A leucine on one of the target's helices lies open to a partner, with small alanines and a glutamate close by. It belongs to a helix-turn-helix domain-containing protein from Bacteroidota, and the partner here is a 91-residue minibinder.

Target sequence: MKKKSIIPVKQATALAFEAMPDRFSLNNLLASARALMGRPSCTDGTITRRLRELRNEIPIKYNYRVIDNDRSIYQKIKKAA

Starting binder sequence: MSSSDYSDEELSEILDDVIDRAGRVLASSSDVSEAVVDDVIDILDSALSRIDPQLARNVRRFLRQDRGILARAGRRRFRRWLRLLRRVLRQ

Predicted starting complex, target first:
């Protein structure tokens, strides 16, 4: 393993998303990702951009939709049967 | 200092052991409770402190913060999270 004092923001976002319940607020995701990184050095927008990048990966592993824009509530989308 | 002393093979063995030990705790429990999450935290903290104490502190903070959420998420999601952590750390 390379020397790592800090989990990179994209991987921290993935770990935070995996831990979230099926329905979650953006604020909870942000707090969780920042806890893993050990300091809040990135903007909220950086984390949300990385989350959109994770959503766009093939094969899809991190799917979601925003179900309440005003309160920033996200819903995980389970893989269809 | 101590975080730079482990080879890739040694780190892989430490991470595999942690995942196995955490998995046994999860398998032996009827439900994932906050107490079960605390047991997993202790296993991870012990192993990760040997690799990188700051990383161990960050992971502990994360798990404590989300303790109730992880308990409600259940055994399957918690195991998936542990495997993702292992993959992230092996990079």
């Amino acid at each position: 393993m390379k020397k790592k004092s800090i989990i990179p923001v994209k991987q921290a976002t993935a770990l935070a998303f995996e831990a979230m319940p099926d329905r979650f607020s953006l604020n909870n995701l942000l707090a969780s990702a920042r806890a893993l990184m050990g300091r809040p050095s990135c903007t909220d927008g950086t984390i949300t951009r990385r989350l959109r990048e994770l959503r766009n990966e093939i094969p899809i592993k991190y799917n979601y939709r925003v179900i309440d824009n005003d309160r920033s509530i996200y819903q995980k989308i389970k893989k269809a049967a | 200092m101590s975080s730079s002393d482990y080879s890739d093979e040694e780190l892989s063995e430490i991470l595999d052991d942690v995942i196995d030990r955490a998995g046994r705790v999860l398998a032996s429990s009827s439900d994932v409770s906050e107490a079960v999450v605390d047991d997993v935290i202790d296993i991870l903290d012990s192993a990760l402190s040997r690799i990188d104490p700051q990383l161990a502190r960050n992971v502990r903070r994360f798990l404590r913060q989300d303790r109730g959420i992880l308990a409600r998420a259940g055994r399957r999601r918690f195991r998936r999270w542990l495997r993702l952590l292992r993959r992230v750390l092996r990079q």

All complex structures here are predictions, and effects on binding are computed from their interfaces, not measured.

That leucine, target L15, meets W81, L84, L85 and V88 on binder helix 4. From binder helix 3, F62 lies against target A16, A19, S32 and L36, while binder R77 and R80 form salt bridges with target D22 and E18, respectively. Each step makes substitutions in the template, the best design so far, and is compared with it.

## Step 1: D66T+L84A+L85A

D66T+L84A+L85A is predicted to impair binding, so the starting design remains the template. Both leucines cover target L15, and binder L84 also reaches target A14 and E18, whereas the alanines hardly reach this helix. Binder T66 loses the aspartate's hydrogen bond to target S32. Reduced hydrophobic burial and the missing bond could each contribute.

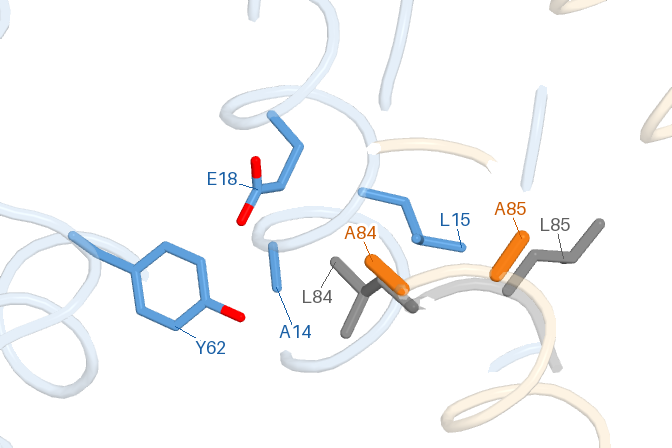
L84A+L85A beside target A14, L15, E18 and Y62, with old side chains gray, new ones orange and target residues blue. Throughout, dashed lines are the polar contacts of just the one model drawn; the discussion ignores those that don't recur across predictions.

## Step 2: S12D+L70F

S12D+L70F is predicted to improve binding, and both substitutions enter the template. Binder position 12 has no stable contact in either form. At binder position 70, phenylalanine rests on target A19 just as leucine does. A broad ring may cover the alanine's methyl group better, though the contacts alone do not explain the gain.

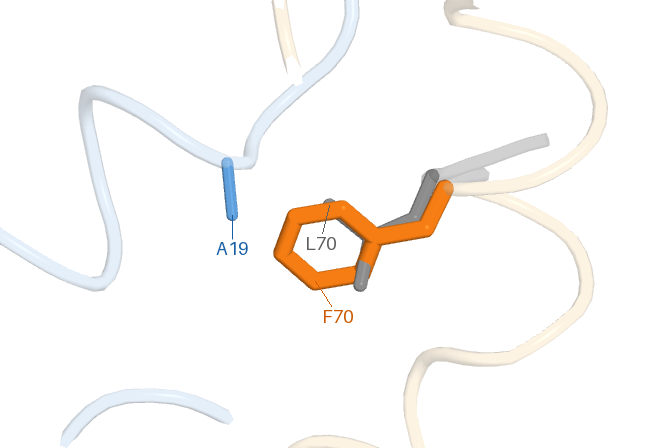
L70F next to target A19.

## Step 3: Q54E+Q65M+A73Q

With Q54E+Q65M+A73Q, predicted binding improves, and all three are carried forward. Binder M65 trades a hydrogen bond to the backbone of target A31 for nonpolar contact with A31 and A35. Binder Q73 bonds to the backbone of target A19, which alanine does not reach. Binder E54 only grazes target K3, and binder N58 loses a backbone hydrogen bond to target L36. The new contacts at 65 and 73 plausibly outweigh the losses.

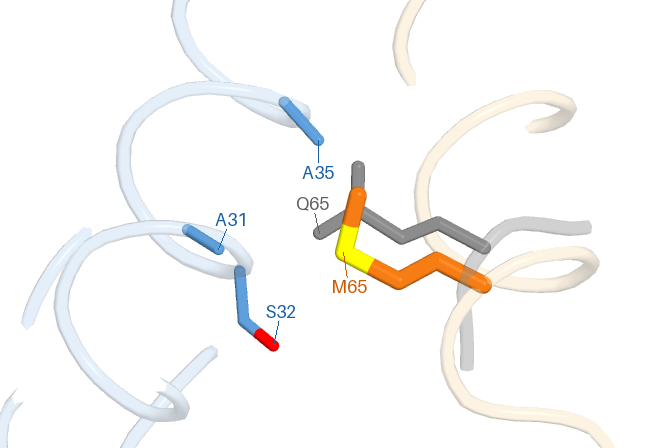
Q65M with target A31, S32 and A35.

## Step 4: M65Q+Q73A

The reversal M65Q+Q73A is predicted to impair binding and is not kept. Binder Q65 merely brushes target A31, S32 and A35, and binder A73 gives up the bond to target A19. Since E54 stays in the binder, this suggests that M65, Q73 or both underlie the previous gain.

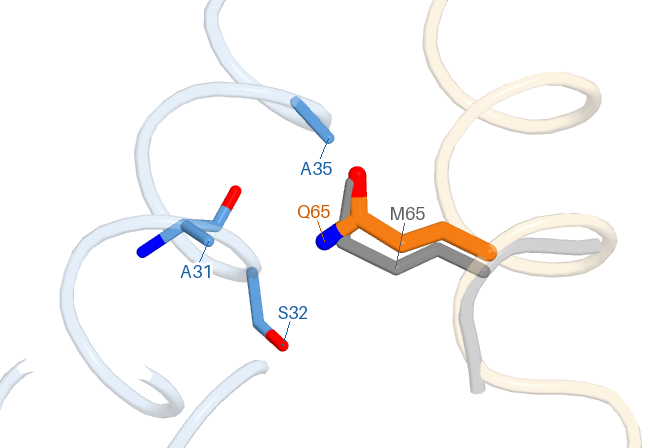
M65Q with target A31, S32 and A35.

## Step 5: N58Y+L89F

N58Y+L89F is predicted to impair binding severely, and the template stands. Binder Y58 extends the asparagine's contact with target L36 to M37 and G38, but binder F89 loses the leucine's contact with target I7. The rigid ring may fit poorly at 89, although this pair cannot separate the two effects. Touching more residues does not by itself make a better interface.

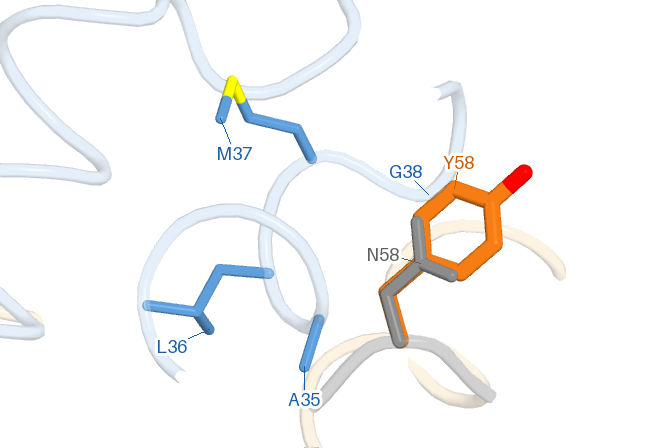
N58Y near target A35, L36, M37 and G38.

## Step 6: D8S+L55A

D8S+L55A leaves predicted binding about the same and is not adopted. Binder position 8 makes no lasting contact. Shortening binder L55 removes its contact with target I7, while binder N58 gains hydrogen bonds to the backbone of target L36 and M37. These may compensate, or L55 may simply contribute little.

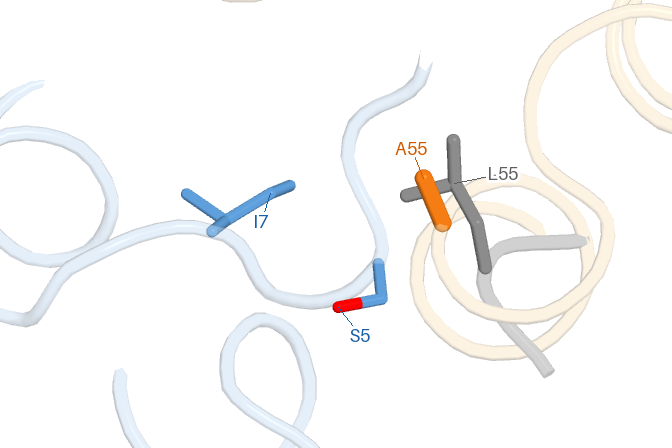
L55A beside target S5 and I7.

## Step 7: F70H+L84V

For F70H+L84V, the prediction is greatly impaired binding, so neither is kept. The more polar binder H70 scarcely meets target A19, and the shorter V84 retains target L15 and E18 but loses A14. Binder M65 and I69 also slip off target A35 and M20, respectively. Looser nonpolar packing is a likely cause, and either substitution could be responsible.

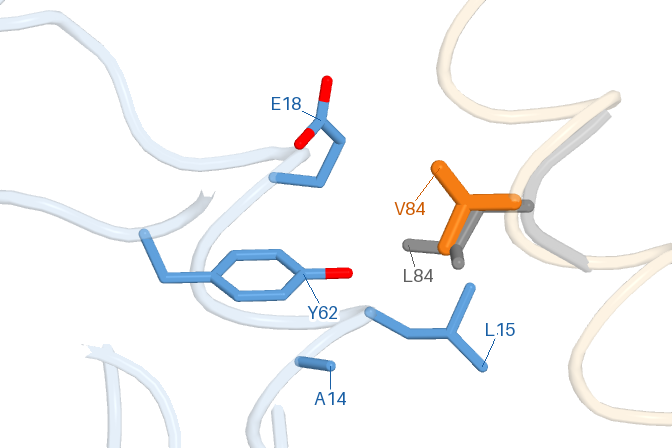
L84V among target A14, L15, E18 and Y62.

## Step 8: R77N+W81R

R77N+W81R is predicted to impair binding sharply and is discarded. In the template, binder W81 spreads over target L15, E18 and A19 and hydrogen-bonds to the L15 backbone, while binder R77 pairs with target D22 and bonds to the M20 backbone. The variant cannot be placed reliably on the target, so its contacts are unknown. Putting a charge on a largely nonpolar patch while removing a salt bridge is probably costly.

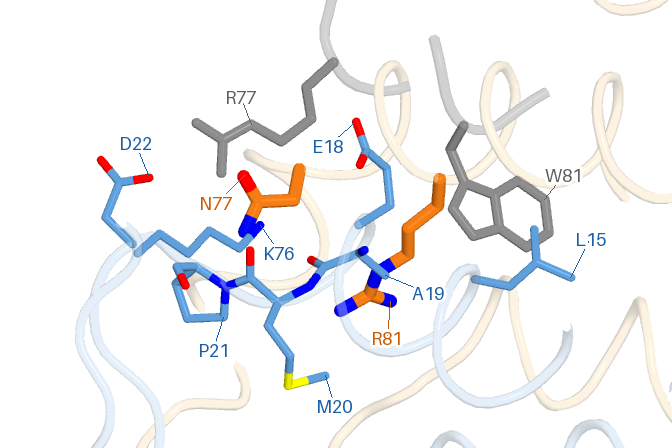
R77N+W81R, laid onto the template's pose, with target L15, E18, A19, M20, P21, D22 and K76.

## Step 9: L11E+D66N

L11E+D66N is predicted to improve binding and becomes the template. Binder E11 hydrogen-bonds to the backbone of target M1, where leucine has no stable contact. Binder N66 keeps the bond to target S32 without the aspartate's charge, which may make it cheaper to bury. Nearby, binder M65 gains target S32 and binder I69 loses target M20. Either substitution could account for the gain.

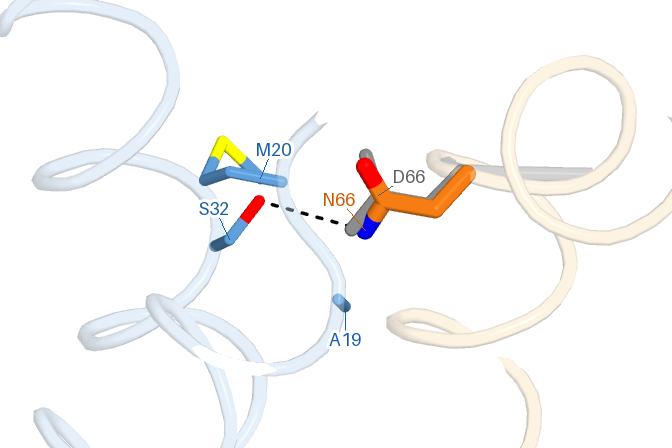
D66N with target A19, M20 and S32.

## Step 10: Q73L+V88I

Predicted binding is essentially unchanged by Q73L+V88I, and the template stays. Binder L73 replaces hydrogen bonds to the backbone of target A19 and M20 with nonpolar contact on A19, perhaps an even trade. Binder I88 meets target Q11 and L15 as valine does, so there seems to be room for the extra carbon.

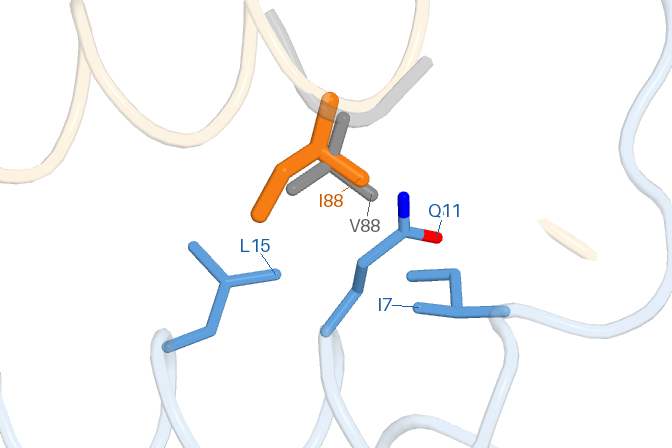
V88I near target I7, Q11 and L15.

## Step 11: D52S+N58Y

D52S+N58Y is predicted to have little effect on binding and is not retained. Binder S52 touches target S5 more lightly than aspartate does, and binder Y58 again spans target L36, M37 and G38. Tolerance of tyrosine here points to L89F as the problem in step 5, though the template and accompanying substitution differ.

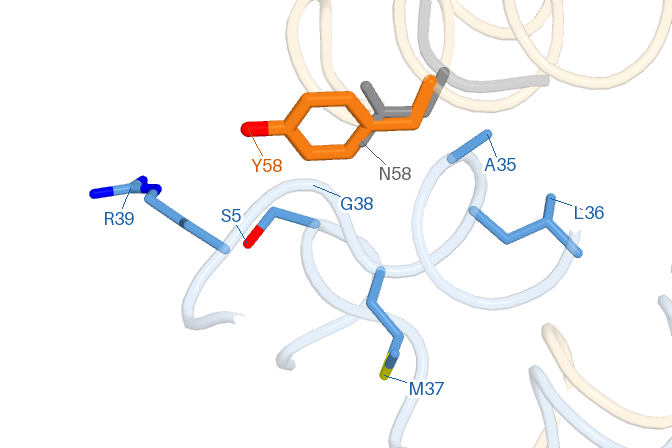
N58Y with target S5, A35, L36, M37, G38 and R39.

## Step 12: F70H+R80A

With F70H+R80A, predicted binding holds level, and the template is unchanged. This time binder H70 stays against target A19. Binder A80 forfeits the salt bridge to target E18, which therefore appears dispensable. Because histidine is tolerated here, L84V becomes the likelier cause of the loss in step 7, although histidine also sits better in this background.

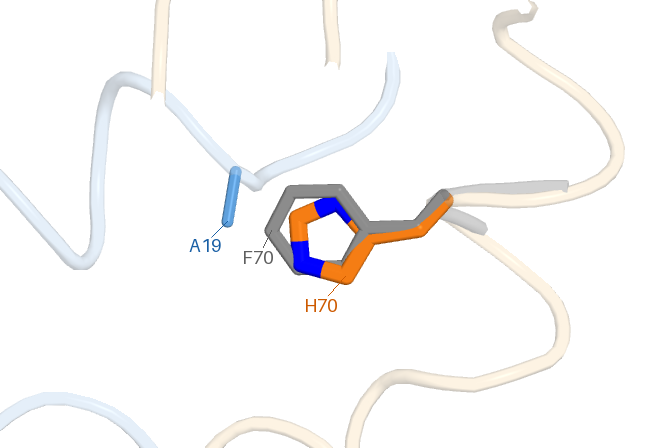
F70H next to target A19.

## Step 13: N58R+L89E

N58R+L89E is predicted to impair binding and is dropped. Binder R58 reaches further than asparagine, bonding to the backbone of target S5 and L36. However, binder E89 only skims target K2, K4 and I7, and binder Q73 loses its bonds to the target backbone. As in step 5, losing the leucine's fit against target I7 may outweigh the contacts added at 58.

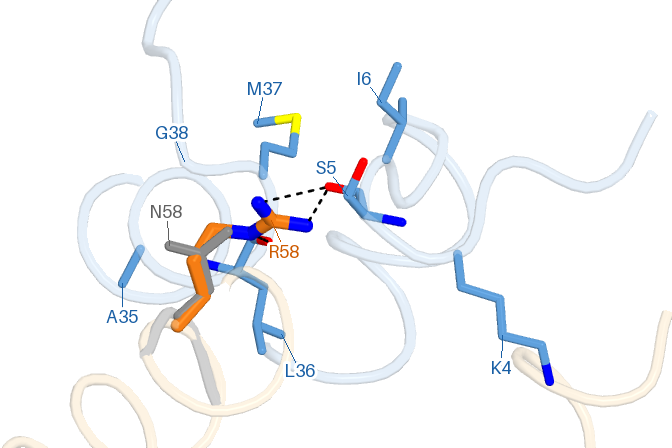
N58R among target K4, S5, I6, A35, L36, M37 and G38.

## Step 14: L15P+F62Q

The binder substitutions L15P+F62Q are predicted to impair binding greatly, and neither is kept. Binder Q62 gains a hydrogen bond to target S32 and contact with A35, but abandons target A16 and A19, which the phenyl ring covers. Binder position 15 has no stable target contact, yet proline there could disrupt helix 1. Lost packing and a damaged fold are both plausible.

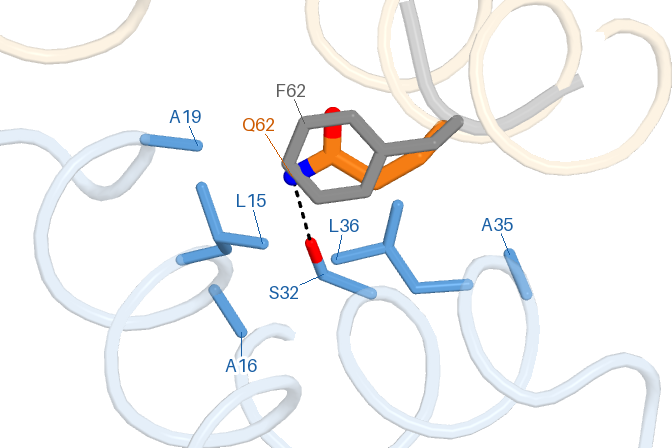
F62Q with target L15, A16, A19, S32, A35 and L36.

## Step 15: D8K+R90Q

D8K+R90Q makes no appreciable difference to predicted binding, so the template remains. Binder D8 just brushes target M1, while its replacement lysine comes near the similarly charged target K4. Binder position 90 has no consistent partner either way. Water may screen the repulsion at this edge of the interface.

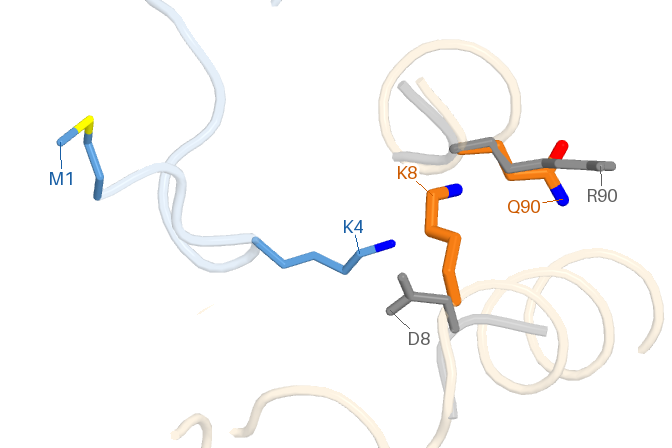
D8K+R90Q with target M1 and K4.

## Step 16: D8V+R61Q+R80F

D8V+R61Q+R80F is predicted to leave binding much as it is and is not carried forward. Binder V8 still grazes target M1, and binder Q61 keeps the arginine's contact with target A35. Binder F80 lies against target E18 with no salt bridge, which supports the inference from step 12 that this charge pair adds little.

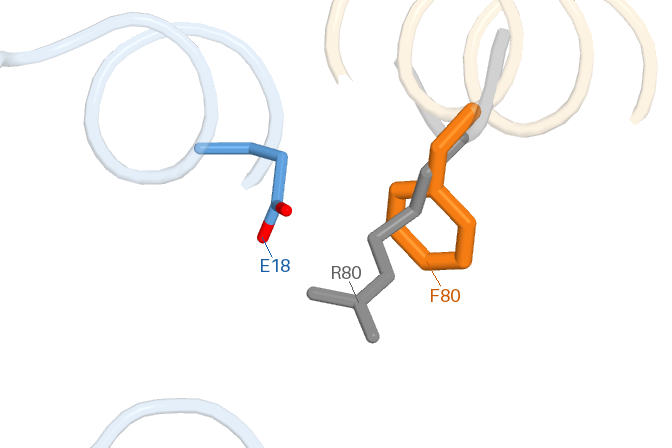
R80F beside target E18.

## Step 17: Q73R+W81F

Q73R+W81F is predicted to impair binding, and the template is retained. Binder F81 still touches target L15 but loses E18 and A19, and it lacks the indole NH that bonds to the L15 backbone. Binder R73 loses the glutamine's backbone bonds and only skims target P21. Since step 10 gives up those bonds without evident cost, the smaller ring is the likelier cause, though arginine may carry its own penalty.

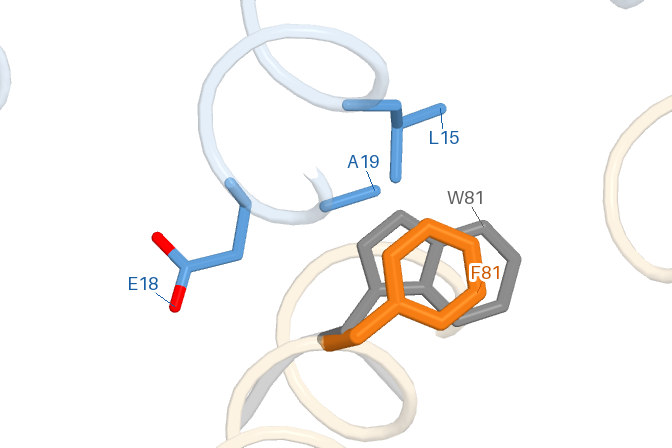
W81F with target L15, E18 and A19.

## The resulting design and what the target wants

The best design overall comes from step 9. It carries L11E+S12D+Q54E+Q65M+D66N+L70F+A73Q and is predicted to bind far better than the start, with a confidently modelled interface.

Final binder sequence: MSSSDYSDEEEDEILDDVIDRAGRVLASSSDVSEAVVDDVIDILDSALSRIDPELARNVRRFLRMNRGIFARQGRRRFRRWLRLLRRVLRQ

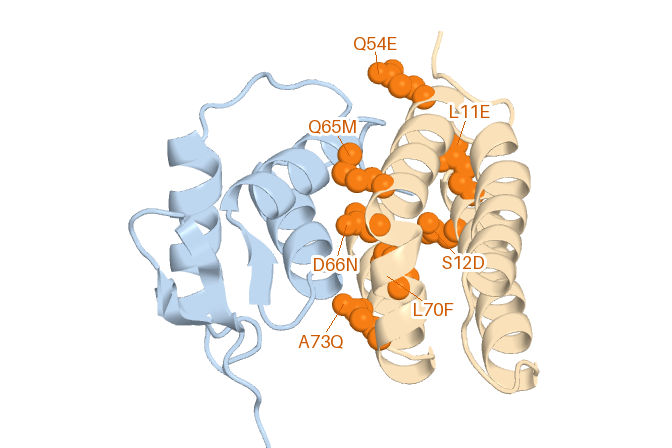
The whole final complex, with the target pale blue, the binder pale orange and side chains that differ from the start as orange spheres.

The predictions favor a close-fitting hydrophobic face supported by hydrogen bonds, many to the target backbone. Because the substitutions come in groups, individual roles remain inferences. On binder helix 4, the favored residues are tryptophan at 81 over target L15, E18 and A19, leucines at 84 and 85 against target L15, and leucine at 89 against target I7.

On binder helix 3, they are phenylalanine at 62 and a ring at 70 to cover the target's alanines, methionine at 65 against target A31, neutral asparagine at 66 for target S32, and glutamine, or perhaps leucine, at 73 to reach target A19. Glutamate at binder position 11 may add a hold on the target's N-terminus.

Binder positions 8, 52, 55, 61, 80, 88 and 90 appear tolerant of the substitutions tried, and larger residues at 58 bring no evident benefit. The predictions argue against shrinking the side chains around target L15, placing charge at binder 81 or 89, putting an aromatic ring at 89, making 62 polar, or introducing proline within a helix.